# Fitting a Minibinder to a Protein from an Uncultured Bacterium

Target, a protein from an uncultured bacterium (genome assembly Metasoil_fosmids_resub): MDIVPFEGIGELRLGDPVSTIRSKLGEAGKERYYPQVCMHQIWFASRGILCAFNPDHQLIWLTVQCAGNDLHLNNQKISWETLPGIVSGMNSRYVVGWDSTGTTTLFALSLGLEFNSKSSDPFSLSSVRAFDRKGWAKETEHPDLMVSQFGTQID

Starting binder, 63 residues: EDMPDYFDDLAEELAKKVKSGEMSLKEADEELTRVMDERFGEEFWEYIDDQGMMVISFLRELQ

Backbone model:
Amino acid sequence: MDIVPFEGIGELRLGDPVSTIRSKLGEAGKERYYPQVCMHQIWFASRGILCAFNPDHQLIWLTVQCAGNDLHLNNQKISWETLPGIVSGMNSRYVVGWDSTGTTTLFALSLGLEFNSKSSDPFSLSSVRAFDRKGWAKETEHPDLMVSQFGTQID
Amino acid sequence: EDMPDYFDDLAEELAKKVKSGEMSLKEADEELTRVMDERFGEEFWEYIDDQGMMVISFLRELQ
């Protein structure tokens, strides 16, 4: 599956209708609705893919688990060891940080991508999330989140 | 009642406190994680890992 900044991951495209995503991914697991922000989430458990949709039922971001999915960025297999070079080679800065759960995250600032470890294993890359441009702008509203006291920004 | 519903309800409550200025985003992140770990333990941690969730980002999304 190819990660394409602001466009999608594999066959899944940001802006795709929920009906298109269901057709591509098949049987869904849990679905949740967050009324405070009018966001619908669908967990496609068998595929390791979490999708979020706006009130118009369009895909605004997705998270793909590395387990069971062969993920590439700029034609290179992603890992914690390769990501800094890949992101910098795509002319993007990045920051690394973690939250109260200990989840380690790399934010590719110009690419609208988050790369996460599991809280249980900070040394293994676990997932990637890709955002549409509007969602990424909202994600970056808190610079302290993006440049945590534990993260390092590298060009 | 169940863990994901409890998590969502608490997250929404804390997000409102952040929006009002009663709590910082960092304080809300720490409180949510503390309460969920205390009440649900491993079930909560498995849920976070399965969702690929960064709790502080989720709290921010709810504002």

The site spans several target strands and their adjoining loops. Binder helix 1 lies against target R32 and Y34, helix 2 meets S100 and T101, helix 3 reaches K118 through S120, and helix 4 touches D99, Y34 and E139. All structures and binding outcomes here are predictions, untested by experiment. Each trial mutates the working design, the best binder so far.

## Charged residues around the site

In trial 1, E30->M + D50->E may leave the binder about as potent as the starting design. Position 30, in helix 2, only grazes target S100 with either side chain. E50, in helix 3, gains a hydrogen bond to target Q65, but through its backbone, a bond that needs no particular side chain. Neither mutation is kept.

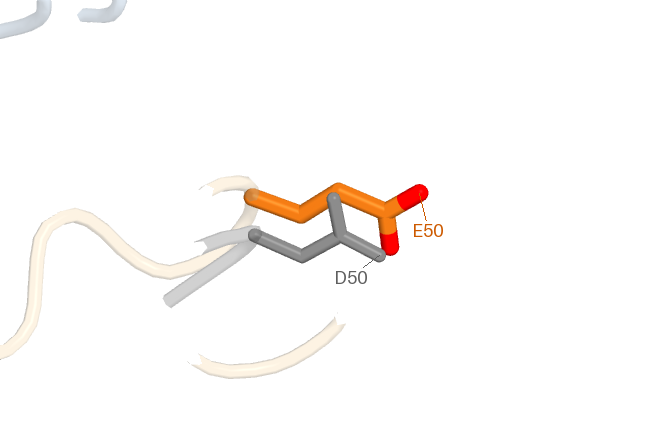
D50->E, with no target residue near enough to draw; close-ups show old side chains in gray, new ones in orange and target residues in blue. Dashes in these pictures mark polar contacts in a single prediction; only those that persist from model to model count as bonds in the text.

Computationally, the trial 2 binder, carrying D8->S + E61->D, binds far more favorably than the working design. In helix 1, S8 trades a salt bridge with target R32 for a hydrogen bond to Y34, while binder E12 picks up R32. In helix 4, the shorter D61 stays near the like-charged target E139 but now pairs with R129 and rests on target W61. Better-placed charges may explain the gain, though either mutation could be responsible. Both carry forward.

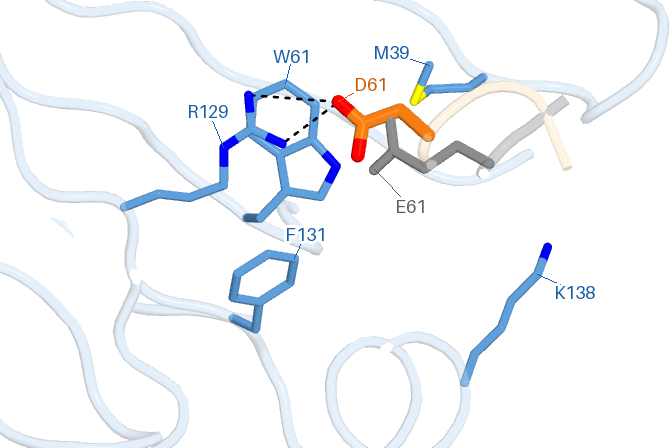
E61->D with target M39, W61, R129, F131 and K138.

## Helices 2 and 3 and the target's loops

With K16->Y + W45->Y + Q51->Y in place in trial 3, the target is predicted to be engaged far worse. No reliable bound arrangement emerges. Binder W45 had lain against target T101 and S119, and Q51 against W43, whereas K16 only brushed Q36. Tyrosine may be too small at 45 or too bulky at 51, but the effects cannot be separated. All are discarded.

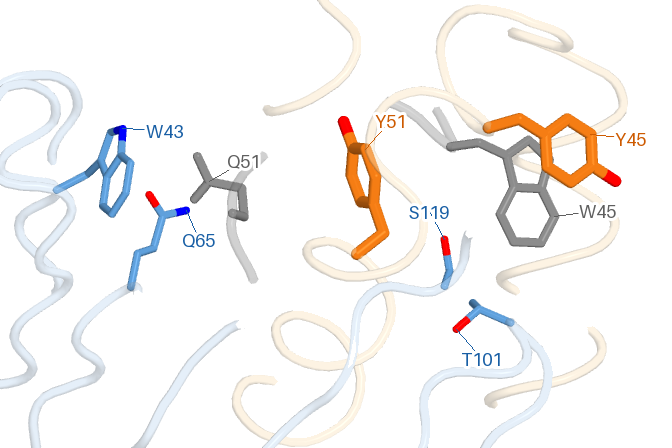
W45->Y + Q51->Y, laid onto the earlier design's pose, with target W43, Q65, T101 and S119.

In trial 4, S8->D + D49->R is predicted to render the binder far less potent, and the model cannot place it with confidence. Binder D49 had hydrogen-bonded to target S119 and S120, including their backbones, and rested against K118. Arginine would put a long, positive side chain beside that lysine. Since the starting design accommodates D8, position 49 is the likelier cause. The pair is dropped.

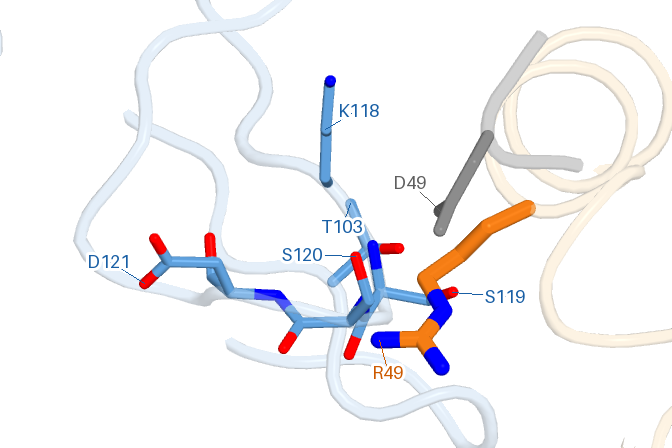
D49->R, laid onto the earlier design's pose, with target T103 and K118 through D121.

In trial 5, D29->Y may render the binder less potent. Binder D29, in helix 2, sits near the like-charged target D99 but hydrogen-bonds to the side chain and backbone of S100. Tyrosine bonds to D99 instead, abandoning S100, and binder T33 loses its contacts too. The S100 bonds appear to be worth more than relief from repulsion, and D29 stays.

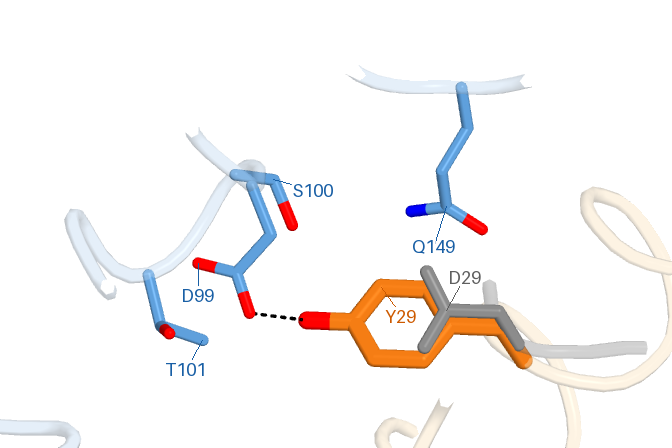
D29->Y with target D99, S100, T101 and Q149.

Computationally, trial 6's D49->S + L62->R binds far less favorably, with no dependable pose. Serine lacks the charge and reach of the aspartate that held target S119 and S120, while arginine replaces a helix 4 leucine packed on Y34. Both replacements of D49 accompany a lost pose, which suggests that it matters, although neither is tested alone. The working design stands.

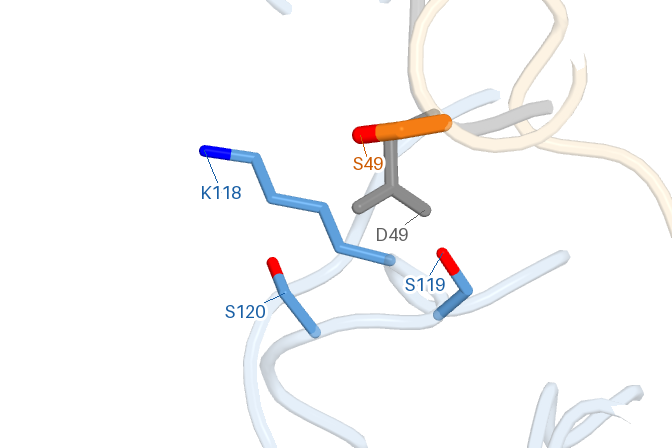
D49->S with target K118, S119 and S120.

With D29->E + S57->T in trial 7, predicted engagement is about as good as before. Unlike tyrosine, glutamate preserves hydrogen bonds to target S100, although binder T33 again loses its hold there. T57, in helix 4, settles against target F107. A carboxylate of either length seems acceptable at 29, but the pair is not adopted.

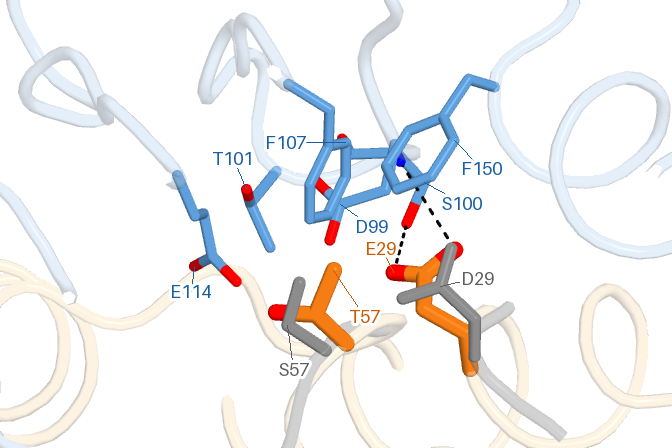
D29->E + S57->T with target D99, S100, T101, F107, E114 and F150.

## Helices 1 and 2 along the rim

In trial 8, S8->A + D50->S is expected to render the binder more potent. A8 still packs against target R32 and Y34, without serine's hydrogen bond, and S50 gives up a backbone bond to Q65. Elsewhere, binder M54 and I56 gain contact with target V147. The local contacts do not explain the gain, though alanine's preference for helices may help. Both mutations join the working design.

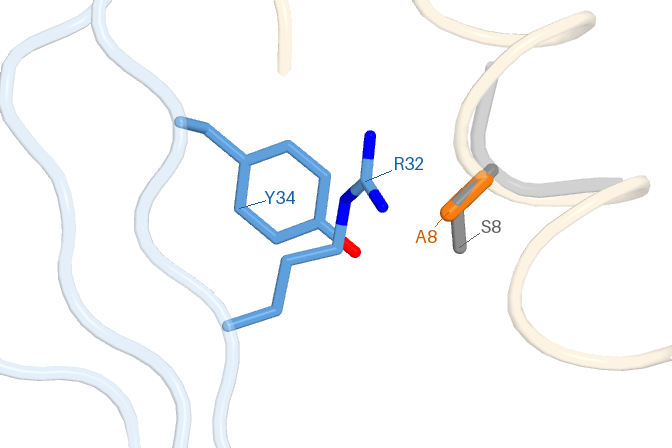
S8->A with target R32 and Y34.

In trial 9, D9->T + L25->E may render the binder far less potent. Threonine breaks the salt bridge from binder D9 to target R32, although D5 takes up that arginine. E25 places a charge in helix 2 near the hydrophobic target L145, which it hardly touches, and binder M54 loses some packing. The lost ion pair or the new charge could be responsible, and neither mutation is retained.

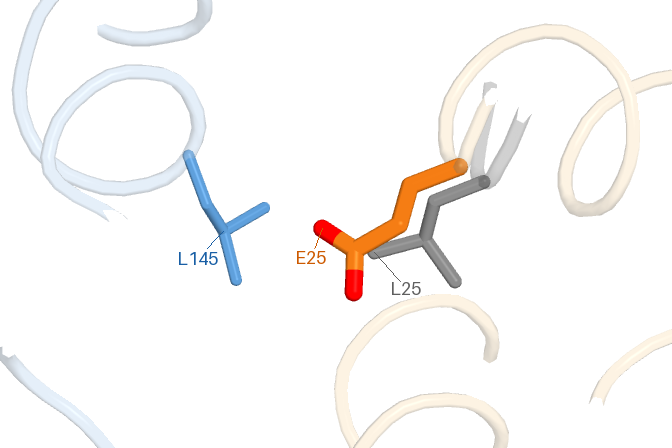
L25->E with target L145.

Computationally, the trial 10 binder with K26->S binds comparably to the working design. This helix 2 lysine only skims target S148, and serine makes no lasting contact, so the position seems to contribute little. K26 remains.

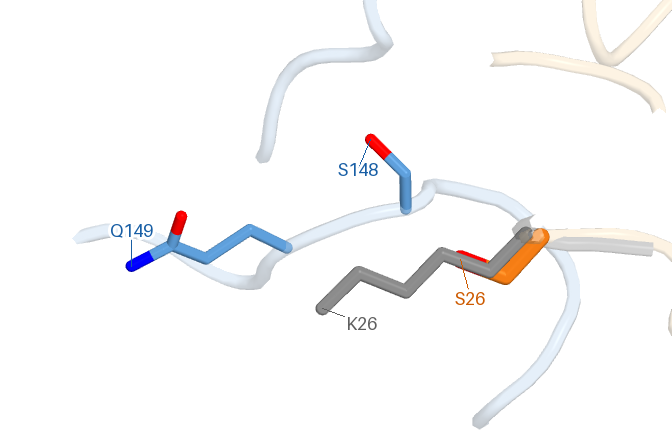
K26->S with target S148 and Q149.

## Around target D99 and L145

With M54->S in place in trial 11, the target is engaged better in the prediction. Methionine, in the loop before helix 4, had spread across target D99, T103, T105, F107 and V147. Serine gives up that packing for a hydrogen bond to D99, while binder F44 comes against T101. A small donor apparently suits this acidic spot better than a large hydrophobic group. S54 is carried forward.

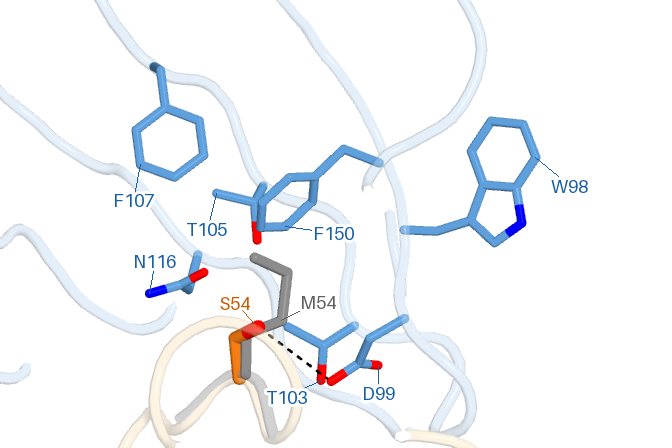
M54->S with target W98, D99, T103, T105, F107, N116 and F150.

In trial 12, E30->N + F40->Y + I56->Y is predicted to make the binder more potent. In helix 2, N30 still only brushes target S100, and position 40 remains off the interface. In helix 4, Y56 keeps the backbone bond to target D99, shifts its packing from D99, Q149 and F150 to L145 through S148, and hydrogen-bonds to the L145 backbone. Binder R60 also closes onto this loop. A ring tipped with a hydroxyl makes Y56 the plausible contributor, though it is not isolated. All three are kept.

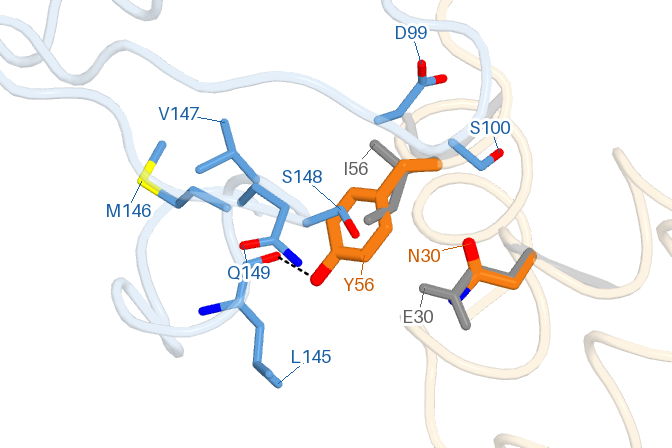
I56->Y + E30->N with target D99, S100 and L145 through Q149.

In trial 13, Y56->A + F58->L may lower the binder's potency. Alanine retains the backbone bond to target D99 but loses tyrosine's contacts with L145 through S148, and leucine scarcely reaches Y34, where F58 had packed. Either ring could account for the loss, and both stay in the working design.

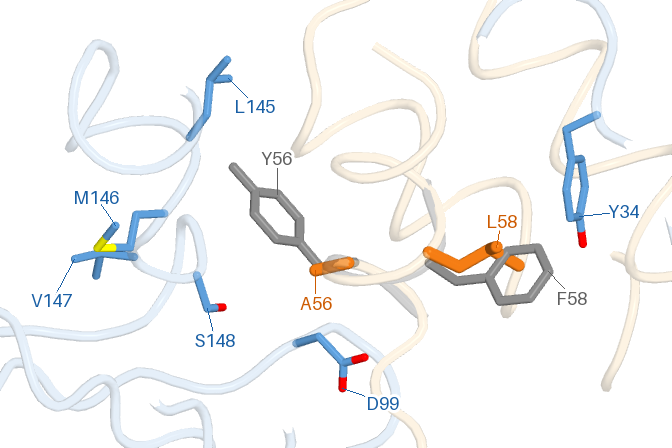
Y56->A + F58->L with target Y34, D99 and L145 through S148.

Computationally, trial 14's D29->N + V55->P binds less favorably. Despite its similar shape, N29 does not keep aspartate's bonds to target S100 and S148. P55 loses valine's packing on T101 and its backbone bond to D99, as might be expected of a residue with no amide hydrogen. Either loss could matter, and the pair is set aside.

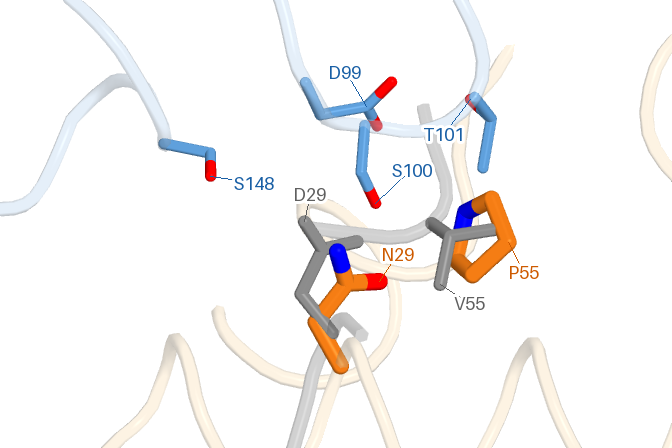
D29->N + V55->P with target D99, S100, T101 and S148.

## Near target Q36 and T101

With K16->N + L25->M in trial 15, the modelled binder engages the target about as well as the working design. N16, in helix 1, gains a hydrogen bond to target Q36, while position 25 makes no steady contact. Binder G52 loses a backbone bond to Q65, perhaps offsetting the gain. Neither mutation is adopted.

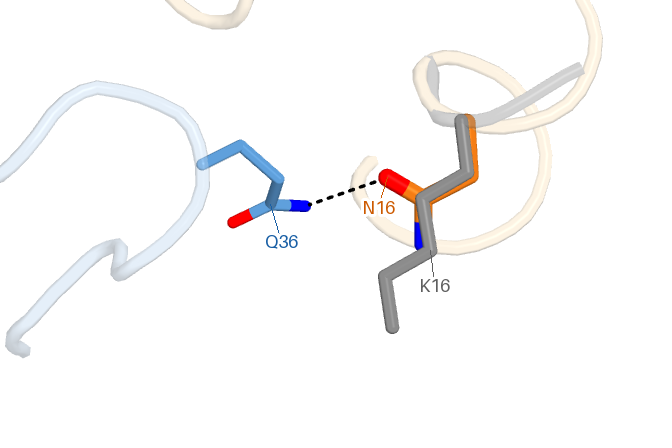
K16->N with target Q36.

In trial 16, K16->R + I48->E leaves predicted potency about the same. R16, like lysine, only grazes target Q36. E48, in helix 3, hydrogen-bonds to target T101, T103 and S119, but binder F44 and D49 lose packing on T101 and K118. The cost of stripping water from a carboxylate may also cancel the new bonds. The working design is unchanged.

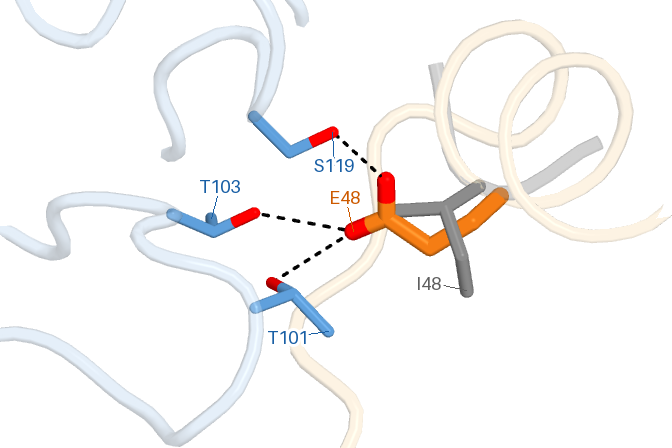
I48->E with target T101, T103 and S119.

## What this target wants

The best design comes from trial 12. It differs from the start by D8->A + E30->N + F40->Y + D50->S + M54->S + I56->Y + E61->D, has a confidently modelled interface and is predicted to bind far better.

Final binder: EDMPDYFADLAEELAKKVKSGEMSLKEADNELTRVMDERYGEEFWEYIDSQGMSVYSFLRDLQ

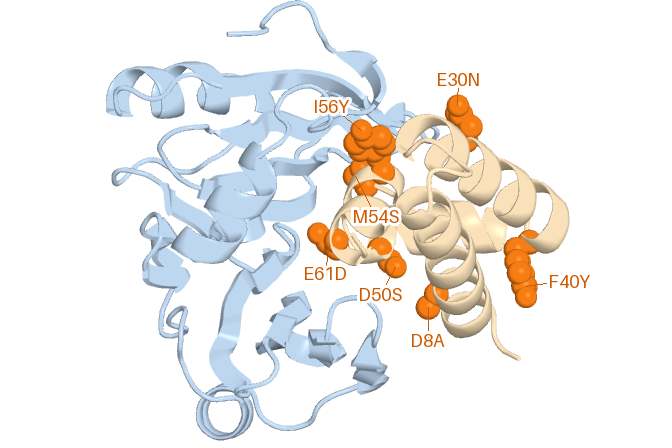
The final complex, with the target pale blue, the binder pale orange and side chains that differ from the start as orange spheres.

The predictions favor carboxylates at binder position 29, facing target S100, and at 49, facing S119 and S120. They favor acidic D9 and E12 around target R32, a small neutral residue at 8, and D61 beside R129. Around target D99, the preferred arrangement is a small hydrogen-bond donor at 54, a valine at 55 that can bond through its backbone, and a tyrosine at 56 reaching the L145 loop. Binder W45 covers target T101 and S119, while F58 and L62 pack on Y34.

Only the preference for serine at 54 and the penalty for tyrosine at 29 are isolated by single mutations; the rest is inferred from combinations and contacts. With that caution, the predictions argue against replacing D49, removing the acid at 9 or 29, adding one at 25, putting proline at 55, or shrinking the aromatic side chains. Positions 26 and 30 appear tolerant, and extra hydrogen bonds from 16 or 48 bring no evident predicted benefit.